# Side-chain changes in an antibody Fv designed against a CENP-V/GFA protein

The target was a bacterial CENP-V/GFA domain-containing protein, and its sequence here may represent a single domain. The site combined a patch of β-strands with neighbouring loops and a short helix.

Target sequence: MTNNPESGITYEGGCHCGAVRFRVTVDRHEAIDCNCSICQKKGFLHLIVPPDCFTLLQGEAMLQTYTFNTGTAKHQFCKQCGIHAFYRPRSHPDSFDVNVRCLDGDVAAKFTVTPFNGQNWEDNIQTIR

Starting antibody Fv: VH: QVQLQESGPGLVKPSETLSLTCTVSGFSVTSHPLHWVRQAPGKGLEWLGVIVPNGTTLYNTPFTSRLTISVDTSKNQFSLKLSSVTAADTAVYYCARNLSGTLDHWGQGTLVTVSS VL: EIVLTQSPDFQSVTPKEKVTITCRASQSLSKTLHWYQQKPDQSPKLLIKFVSELQSGIPSRFSGSGSGTDFTLTINSLEAEDAATYYCQQSYDGRFTFGQGTKLEIK

Predicted starting complex, target first:
Amino acid sequence: MTNNPESGITYEGGCHCGAVRFRVTVDRHEAIDCNCSICQKKGFLHLIVPPDCFTLLQGEAMLQTYTFNTGTAKHQFCKQCGIHAFYRPRSHPDSFDVNVRCLDGDVAAKFTVTPFNGQNWEDNIQTIR
Amino acid sequence: QVQLQESGPGLVKPSETLSLTCTVSGFSVTSHPLHWVRQAPGKGLEWLGVIVPNGTTLYNTPFTSRLTISVDTSKNQFSLKLSSVTAADTAVYYCARNLSGTLDHWGQGTLVTVSS
Amino acid sequence: EIVLTQSPDFQSVTPKEKVTITCRASQSLSKTLHWYQQKPDQSPKLLIKFVSELQSGIPSRFSGSGSGTDFTLTINSLEAEDAATYYCQQSYDGRFTFGQGTKLEIK
């Protein structure tokens, strides 16, 4: 067990087609809305959690990586339906980045969303951890 | 308390559509992914497909042209339609619930025989 | 498609013996490998999830282990009620597959 249920709320979520499923435990209902071009097109609301708060429940084989900008920007998606449900940043292997919009039950409204300047996402990630 | 129960005709003629309903209780059809699995007599388990809470389906590849899984939220039911059946579709059909990536509850199964 | 191959297909066993059933995957699986028990004329029942996690209500004589492509279900002191067919199932892919099954009979 990665955490105490009394310290957070556990949600399940996944991609659109159901091939990728995960579980995440959330202590602080805060998400980051990044203004970089890829994040705006994905509609990805970033919930960054430590590894013991995240479990991939199914569909690891369905994950594919999209890479751009000399290989420094890496994004994972379900190769069946295209949805970016979560990823593990290579620059921060001690974290999972979960798209709050992919949580079951339309729970995104429970999160406080903070804008973030994402032009230099890898350089700025340490300031929001 | 969590229960799933398959229902539908036990006999279907070749080339027609097999139609089954799974009635669930103890949880909502919209709270978990829901699966269909079948088992031909004397054979192993064959996964057919899933419907997720958002209404989207994913089917086992051989069945993509013949299989439809749907949900009726007002009756707390989900269903299976398999078109153009042959004797090879004779099987016990199970509905099952997905909890945390596993099939944790199954219906009792219903035998469907495809015969003239 | 991920193919799961179980061994043996059939085994006749004596009560109190230790029984081992194997499941070999056609490619490496993380921990997304699960085990089910199906008694005659019954629906399958979840036994072990994520390789080694015992489902609630399952007796402790059942255990699971393995990694990569090779997985094992163990029954440490077989009881008469364990006469059943056992299936492994993977959720590493978005589409599930089952092993062909291993039937245990009690002698």

Every structure and binding effect below came from computation, and however reasonable they look, none was measured. H: and L: mark the antibody's heavy and light chains, and residues without a prefix belong to the target. Numbering is sequential along each chain. Each variant was built from and compared with the parent, the best design up to that point.

## 1. H:p.Pro33Glu/H:p.Thr56Ser

Predicted affinity fell sharply with H:p.Pro33Glu/H:p.Thr56Ser. In the parent, H:Pro33 in CDR-H1 grazed Arg21, while H:Thr56 in CDR-H2 hydrogen-bonded to His16 and rested against His16 and Cys17. The variant could not be placed reliably on the target. Glutamate near an arginine looks attractive, but losing proline's rigidity or threonine's methyl group may have cost more. Neither mutation could be singled out.

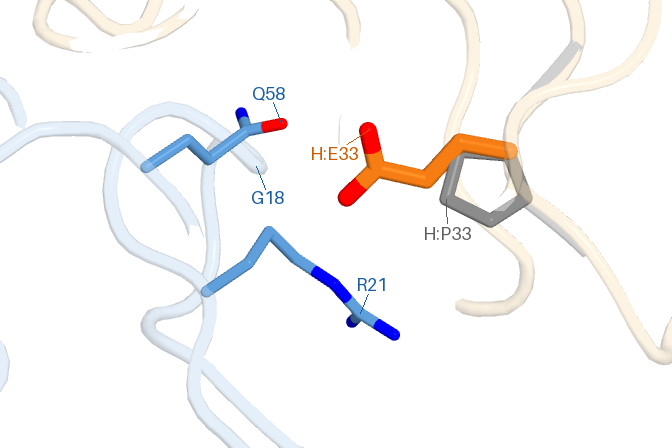
H:p.Pro33Glu is overlaid on the parent's pose, with the old side chain gray, the new one orange, and target residues Gly18, Arg21 and Gln58 blue. Throughout, dashed lines are the polar contacts of just the one model drawn; the discussion ignores those that don't recur across predictions.

## 2. L:p.Tyr92Asn

L:p.Tyr92Asn made the Fv much less likely to bind, by the model. The backbone of L:Tyr92 in CDR-L3 had hydrogen-bonded to the backbones of Gly59, Glu60 and Ala61, and the residue lay against Glu60 and Ala61 at the start of the helix. Asparagine gave no convincing binding mode. It offers the same backbone groups, so the aromatic ring probably helped hold them in position.

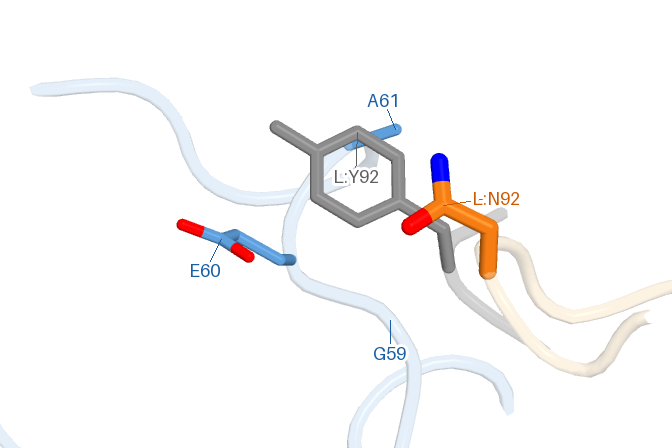
L:p.Tyr92Asn is shown beside target residues Gly59, Glu60 and Ala61.

## 3. H:p.Pro53Arg/L:p.Gly94Ile

With H:p.Pro53Arg/L:p.Gly94Ile, predicted affinity rose sharply, and this variant became the parent. H:Pro53 in CDR-H2 had made no consistent contact. Arginine hydrogen-bonded to the His16 backbone, leaned on Cys17 and formed a main-chain hydrogen bond with it. In CDR-L3, L:Gly94 had only skimmed the surface, whereas isoleucine nestled against Ala19, Gln58 and Met62.

The Fv also shifted. H:Pro33 met Gly18, and H:Val52 and H:Asn54 closed on Cys17. Meanwhile, H:Asn54 lost its bond to the His16 backbone, and H:Thr56 lost its packing against His16 and Cys17. Either mutation could have driven the gain: replacing proline frees a backbone NH, and isoleucine supplies nonpolar surface that glycine lacks.

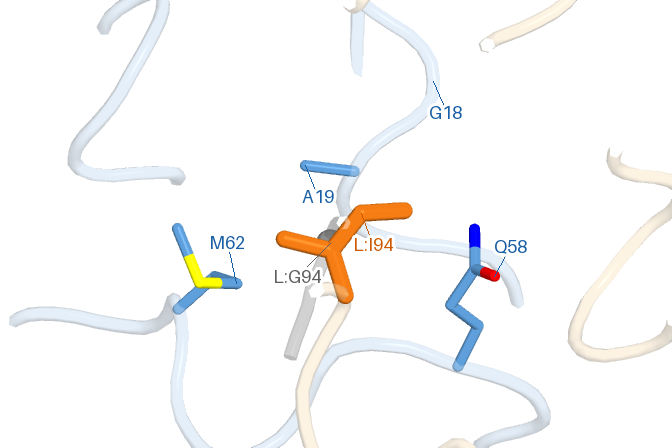
L:p.Gly94Ile is shown with target residues Gly18, Ala19, Gln58 and Met62.

## 4. H:p.Ser100Tyr

H:p.Ser100Tyr was predicted to be very harmful. This CDR-H3 serine had hydrogen-bonded to Glu12 and Arg21 while touching Leu57, and with tyrosine the model found no dependable pose. Tyrosine keeps a hydroxyl but carries it much farther from the backbone, probably too far for such a close approach to the target's strands.

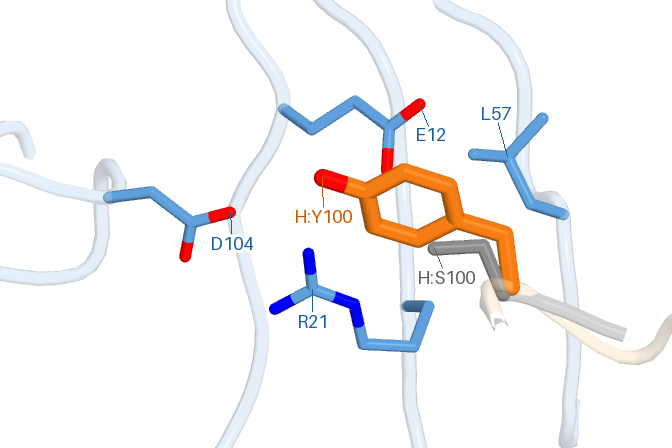
H:p.Ser100Tyr is overlaid on the parent's pose near target residues Glu12, Arg21, Leu57 and Asp104.

## 5. H:p.Gly101Leu/L:p.Arg95Glu

By the model, the H:p.Gly101Leu/L:p.Arg95Glu variant was far less likely to bind. The backbone of H:Gly101 in CDR-H3 had hydrogen-bonded to Gln58, and L:Arg95 in CDR-L3 had sat near the similarly positive Lys79. The variant's placement was uncertain. Reversing that charge might have been expected to help, so crowding by leucine was a plausible cause, although the pair left this unresolved.

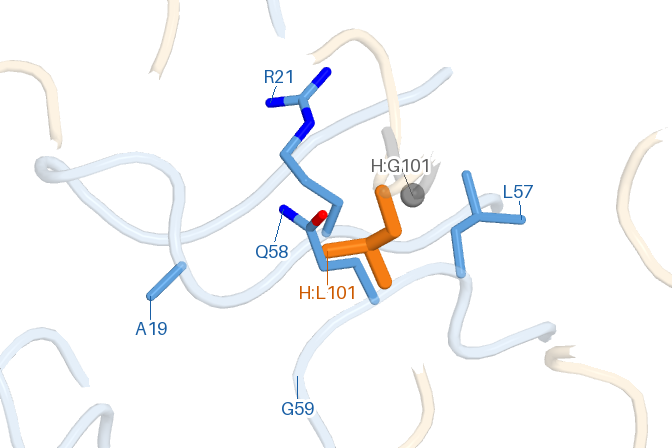
H:p.Gly101Leu is overlaid on the parent's pose among target residues Ala19, Arg21, Leu57, Gln58 and Gly59.

## 6. L:p.Ser91Thr

L:p.Ser91Thr brought a large fall in predicted affinity. L:Ser91 in CDR-L3 had hydrogen-bonded to the Leu57 backbone, pressed against Gln58 and paired its main chain with Gly59. Threonine adds only a methyl group, yet no trustworthy complex emerged. There may have been no room for a branched side chain so close to the target's strand.

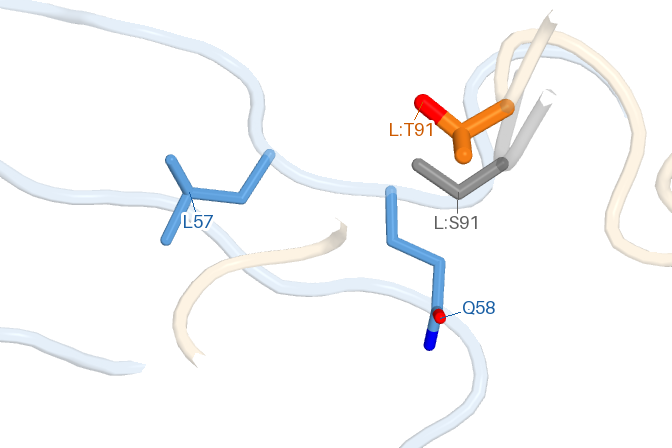
L:p.Ser91Thr appears next to target residues Leu57 and Gln58.

## 7. L:p.Arg95Asn

The mutation L:p.Arg95Asn was predicted to be harmful. It removed the positive charge near Lys79, but asparagine found no lasting partner, and L:Phe50 in CDR-L2 lost its packing against Arg23. The local contacts did not explain the decline, and an indirect effect on the light chain's position was possible.

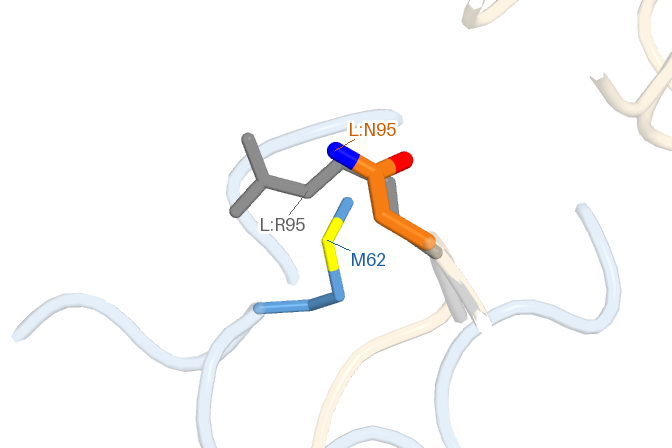
L:p.Arg95Asn is shown with target residue Met62.

## 8. H:p.Arg53Met

H:p.Arg53Met was predicted to be helpful and was carried forward in the new parent. Methionine kept both the main-chain hydrogen bond and the packing with Cys17, while giving up arginine's bond to the His16 backbone. That bond was apparently dispensable. An uncharged, flexible side chain may have suited this loop better, though no added contact accounted for the gain.

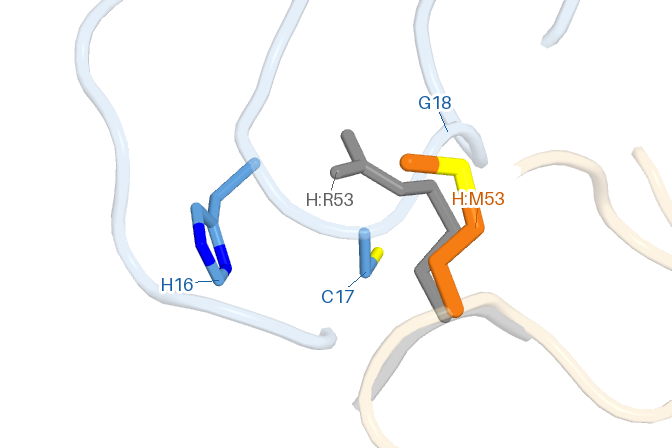
H:p.Arg53Met is shown beside target residues His16, Cys17 and Gly18.

## 9. H:p.Thr56Gly

Predicted affinity was essentially unchanged by H:p.Thr56Gly, and the parent was retained. Threonine and glycine alike only brushed Gln80. Nearby, H:Leu58 traded Gln80 for Met62, H:Val52 reached Gln80, and H:Ser100 settled against Arg21. In this pose, the threonine side chain seemed to contribute little.

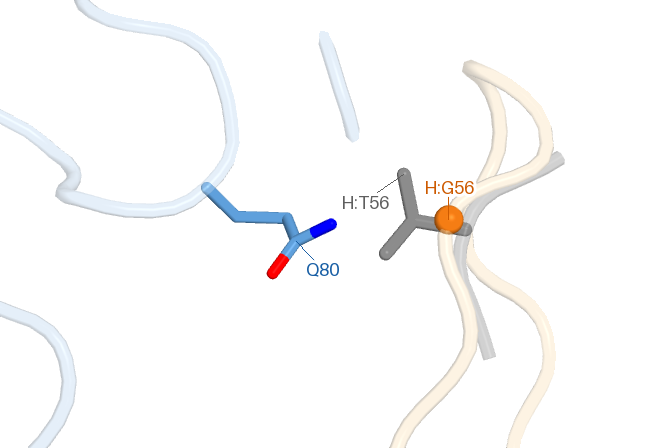
H:p.Thr56Gly appears with target residue Gln80.

## 10. H:p.Asn98Gly

After H:p.Asn98Gly, the model rated the Fv much less likely to bind. H:Asn98 in CDR-H3 had hydrogen-bonded to Gln58, and the glycine variant had no well-defined pose. Removing the amide probably deprived Gln58 of a polar partner, and glycine may also have loosened the loop.

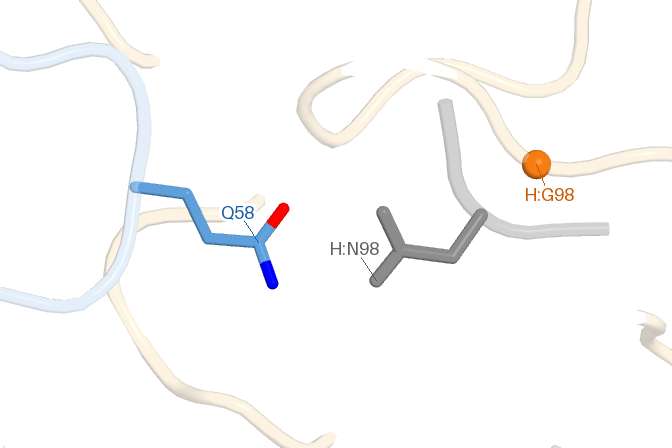
H:p.Asn98Gly is shown beside target residue Gln58.

## 11. H:p.Gly101Tyr

H:p.Gly101Tyr caused predicted affinity to fall steeply. Glycine had offered Gln58 a backbone hydrogen bond, whereas the tyrosine variant could not be positioned with confidence. This single mutation suggested that the position needed glycine's small size or backbone freedom, which also fitted the leucine result in variant 5.

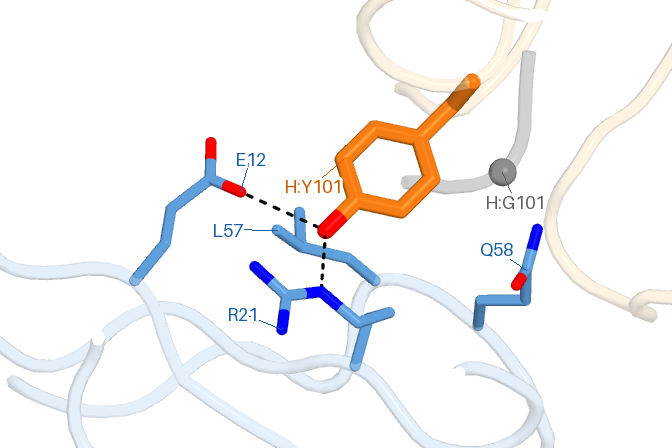
H:p.Gly101Tyr is shown among target residues Glu12, Arg21, Leu57 and Gln58.

## 12. L:p.Glu53Thr

The model predicted L:p.Glu53Thr to be severely harmful. L:Glu53 in CDR-L2 had formed a salt bridge with Arg23, on one of the target's strands. Threonine, shorter and neutral, made no persistent contact, so glutamate's charge and reach were probably what mattered.

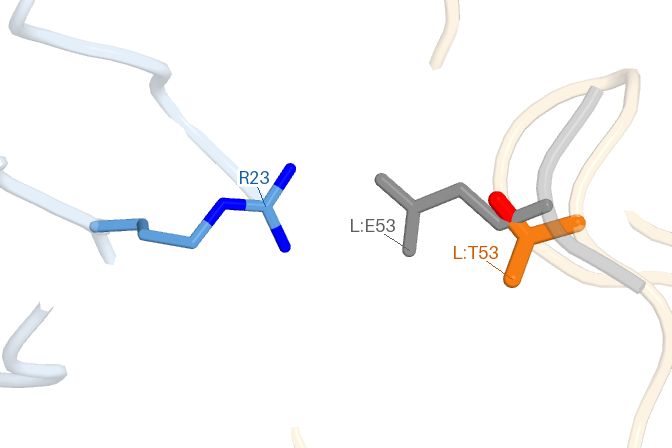
L:p.Glu53Thr appears with target residue Arg23.

## 13. H:p.Thr56Ala/L:p.Arg95Thr

Together, H:p.Thr56Ala/L:p.Arg95Thr were predicted to be harmless but offered no gain, so the parent stayed. Alanine sat against Gln80, which H:Thr56 had only grazed, while H:Leu58 lost that contact. L:Thr95 removed the charge near Lys79 without engaging the target. Arginine thus seemed replaceable in this combination, although the contacts did not show why it fared better than variant 7.

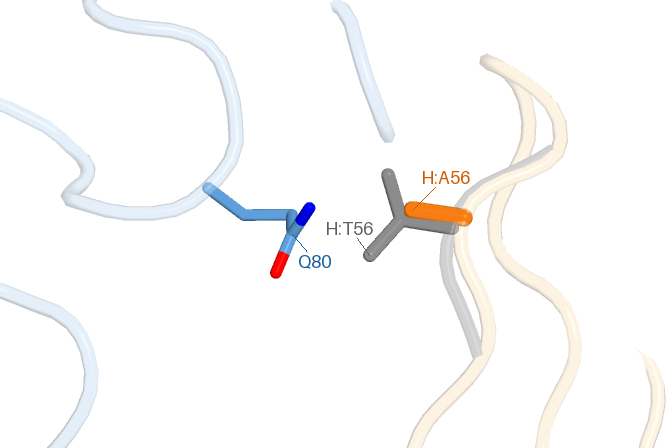
H:p.Thr56Ala is shown beside target residue Gln80.

## 14. H:p.Pro33Thr/L:p.Ile94Val

A large fall in predicted affinity followed H:p.Pro33Thr/L:p.Ile94Val. Threonine preserved proline's contact with Gly18, while valine kept Ala19 and Met62 but no longer reached Gln58. H:Leu58 also lost Gln80, and L:Arg95 moved away from Lys79. Thinner packing around Gln58, a less rigid CDR-H1, or both could have been responsible.

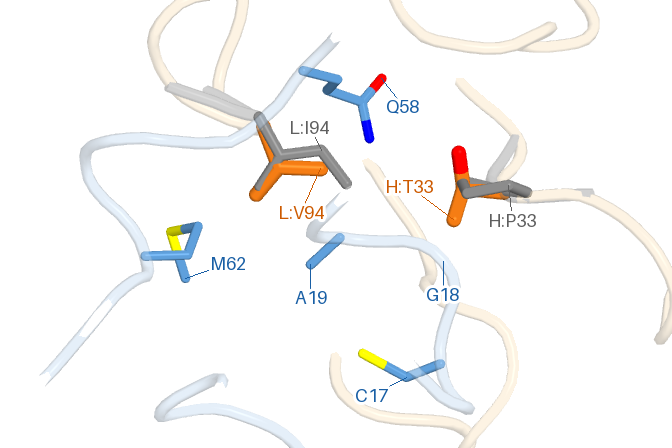
L:p.Ile94Val and H:p.Pro33Thr are shown with target residues Cys17, Gly18, Ala19, Gln58 and Met62.

## 15. H:p.Leu58Ile/H:p.Gly101Leu

H:p.Leu58Ile/H:p.Gly101Leu left the Fv far less likely to bind, by the model. H:Leu58 in CDR-H2 had rested on Gln80, and the H:Gly101 backbone had bonded to Gln58. The variant yielded no reliable pose. Every variant replacing this glycine had fared badly, which pointed to the new leucine, though an effect of isoleucine could not be excluded.

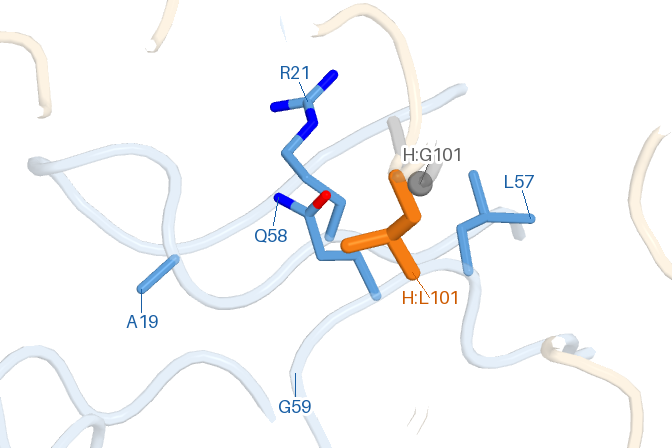
H:p.Gly101Leu is overlaid on the parent's pose near target residues Ala19, Arg21, Leu57, Gln58 and Gly59.

## The best design and what the predictions favored

Variant 8 was best overall, differing from the start by H:p.Pro53Met/L:p.Gly94Ile. Its predicted affinity was far above the starting design's, and its interface was modelled with moderate confidence.

Final sequence: VH: QVQLQESGPGLVKPSETLSLTCTVSGFSVTSHPLHWVRQAPGKGLEWLGVIVMNGTTLYNTPFTSRLTISVDTSKNQFSLKLSSVTAADTAVYYCARNLSGTLDHWGQGTLVTVSS VL: EIVLTQSPDFQSVTPKEKVTITCRASQSLSKTLHWYQQKPDQSPKLLIKFVSELQSGIPSRFSGSGSGTDFTLTINSLEAEDAATYYCQQSYDIRFTFGQGTKLEIK

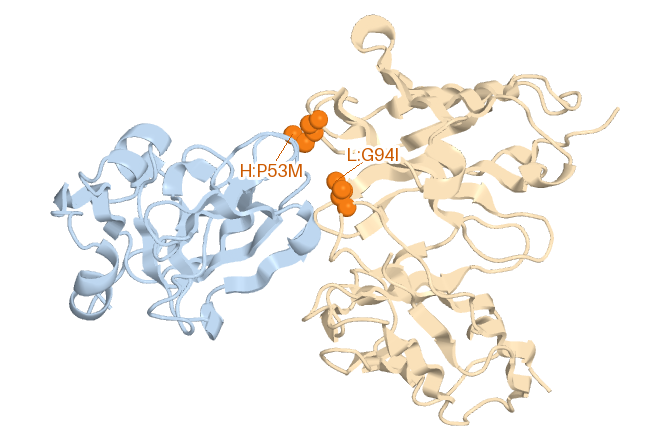
The final complex is shown with the target pale blue, the Fv pale orange, and side chains that differ from the start as orange spheres.

The predictions favored a close fit along the target's Leu57 to Met62 stretch, centred on Gln58. That meant a hydrogen-bonding amide at H:Asn98, small polar side chains at H:Ser100 and L:Ser91, and no side chain at H:Gly101. They also favored an aromatic ring at L:Tyr92 and probably nonpolar bulk at L:Ile94, which was never changed alone. On either flank, they preferred uncharged H:Met53 against Cys17 and acidic L:Glu53 opposite Arg23.

H:Thr56 tolerated smaller residues in the final pose, while removing the apparent repulsion at L:Arg95 brought no predicted benefit. The changes to avoid, by the model, were adding bulk at the small residues facing Leu57 and Gln58, removing the L:Tyr92 ring, and stripping Gln58 or Arg23 of their polar partners.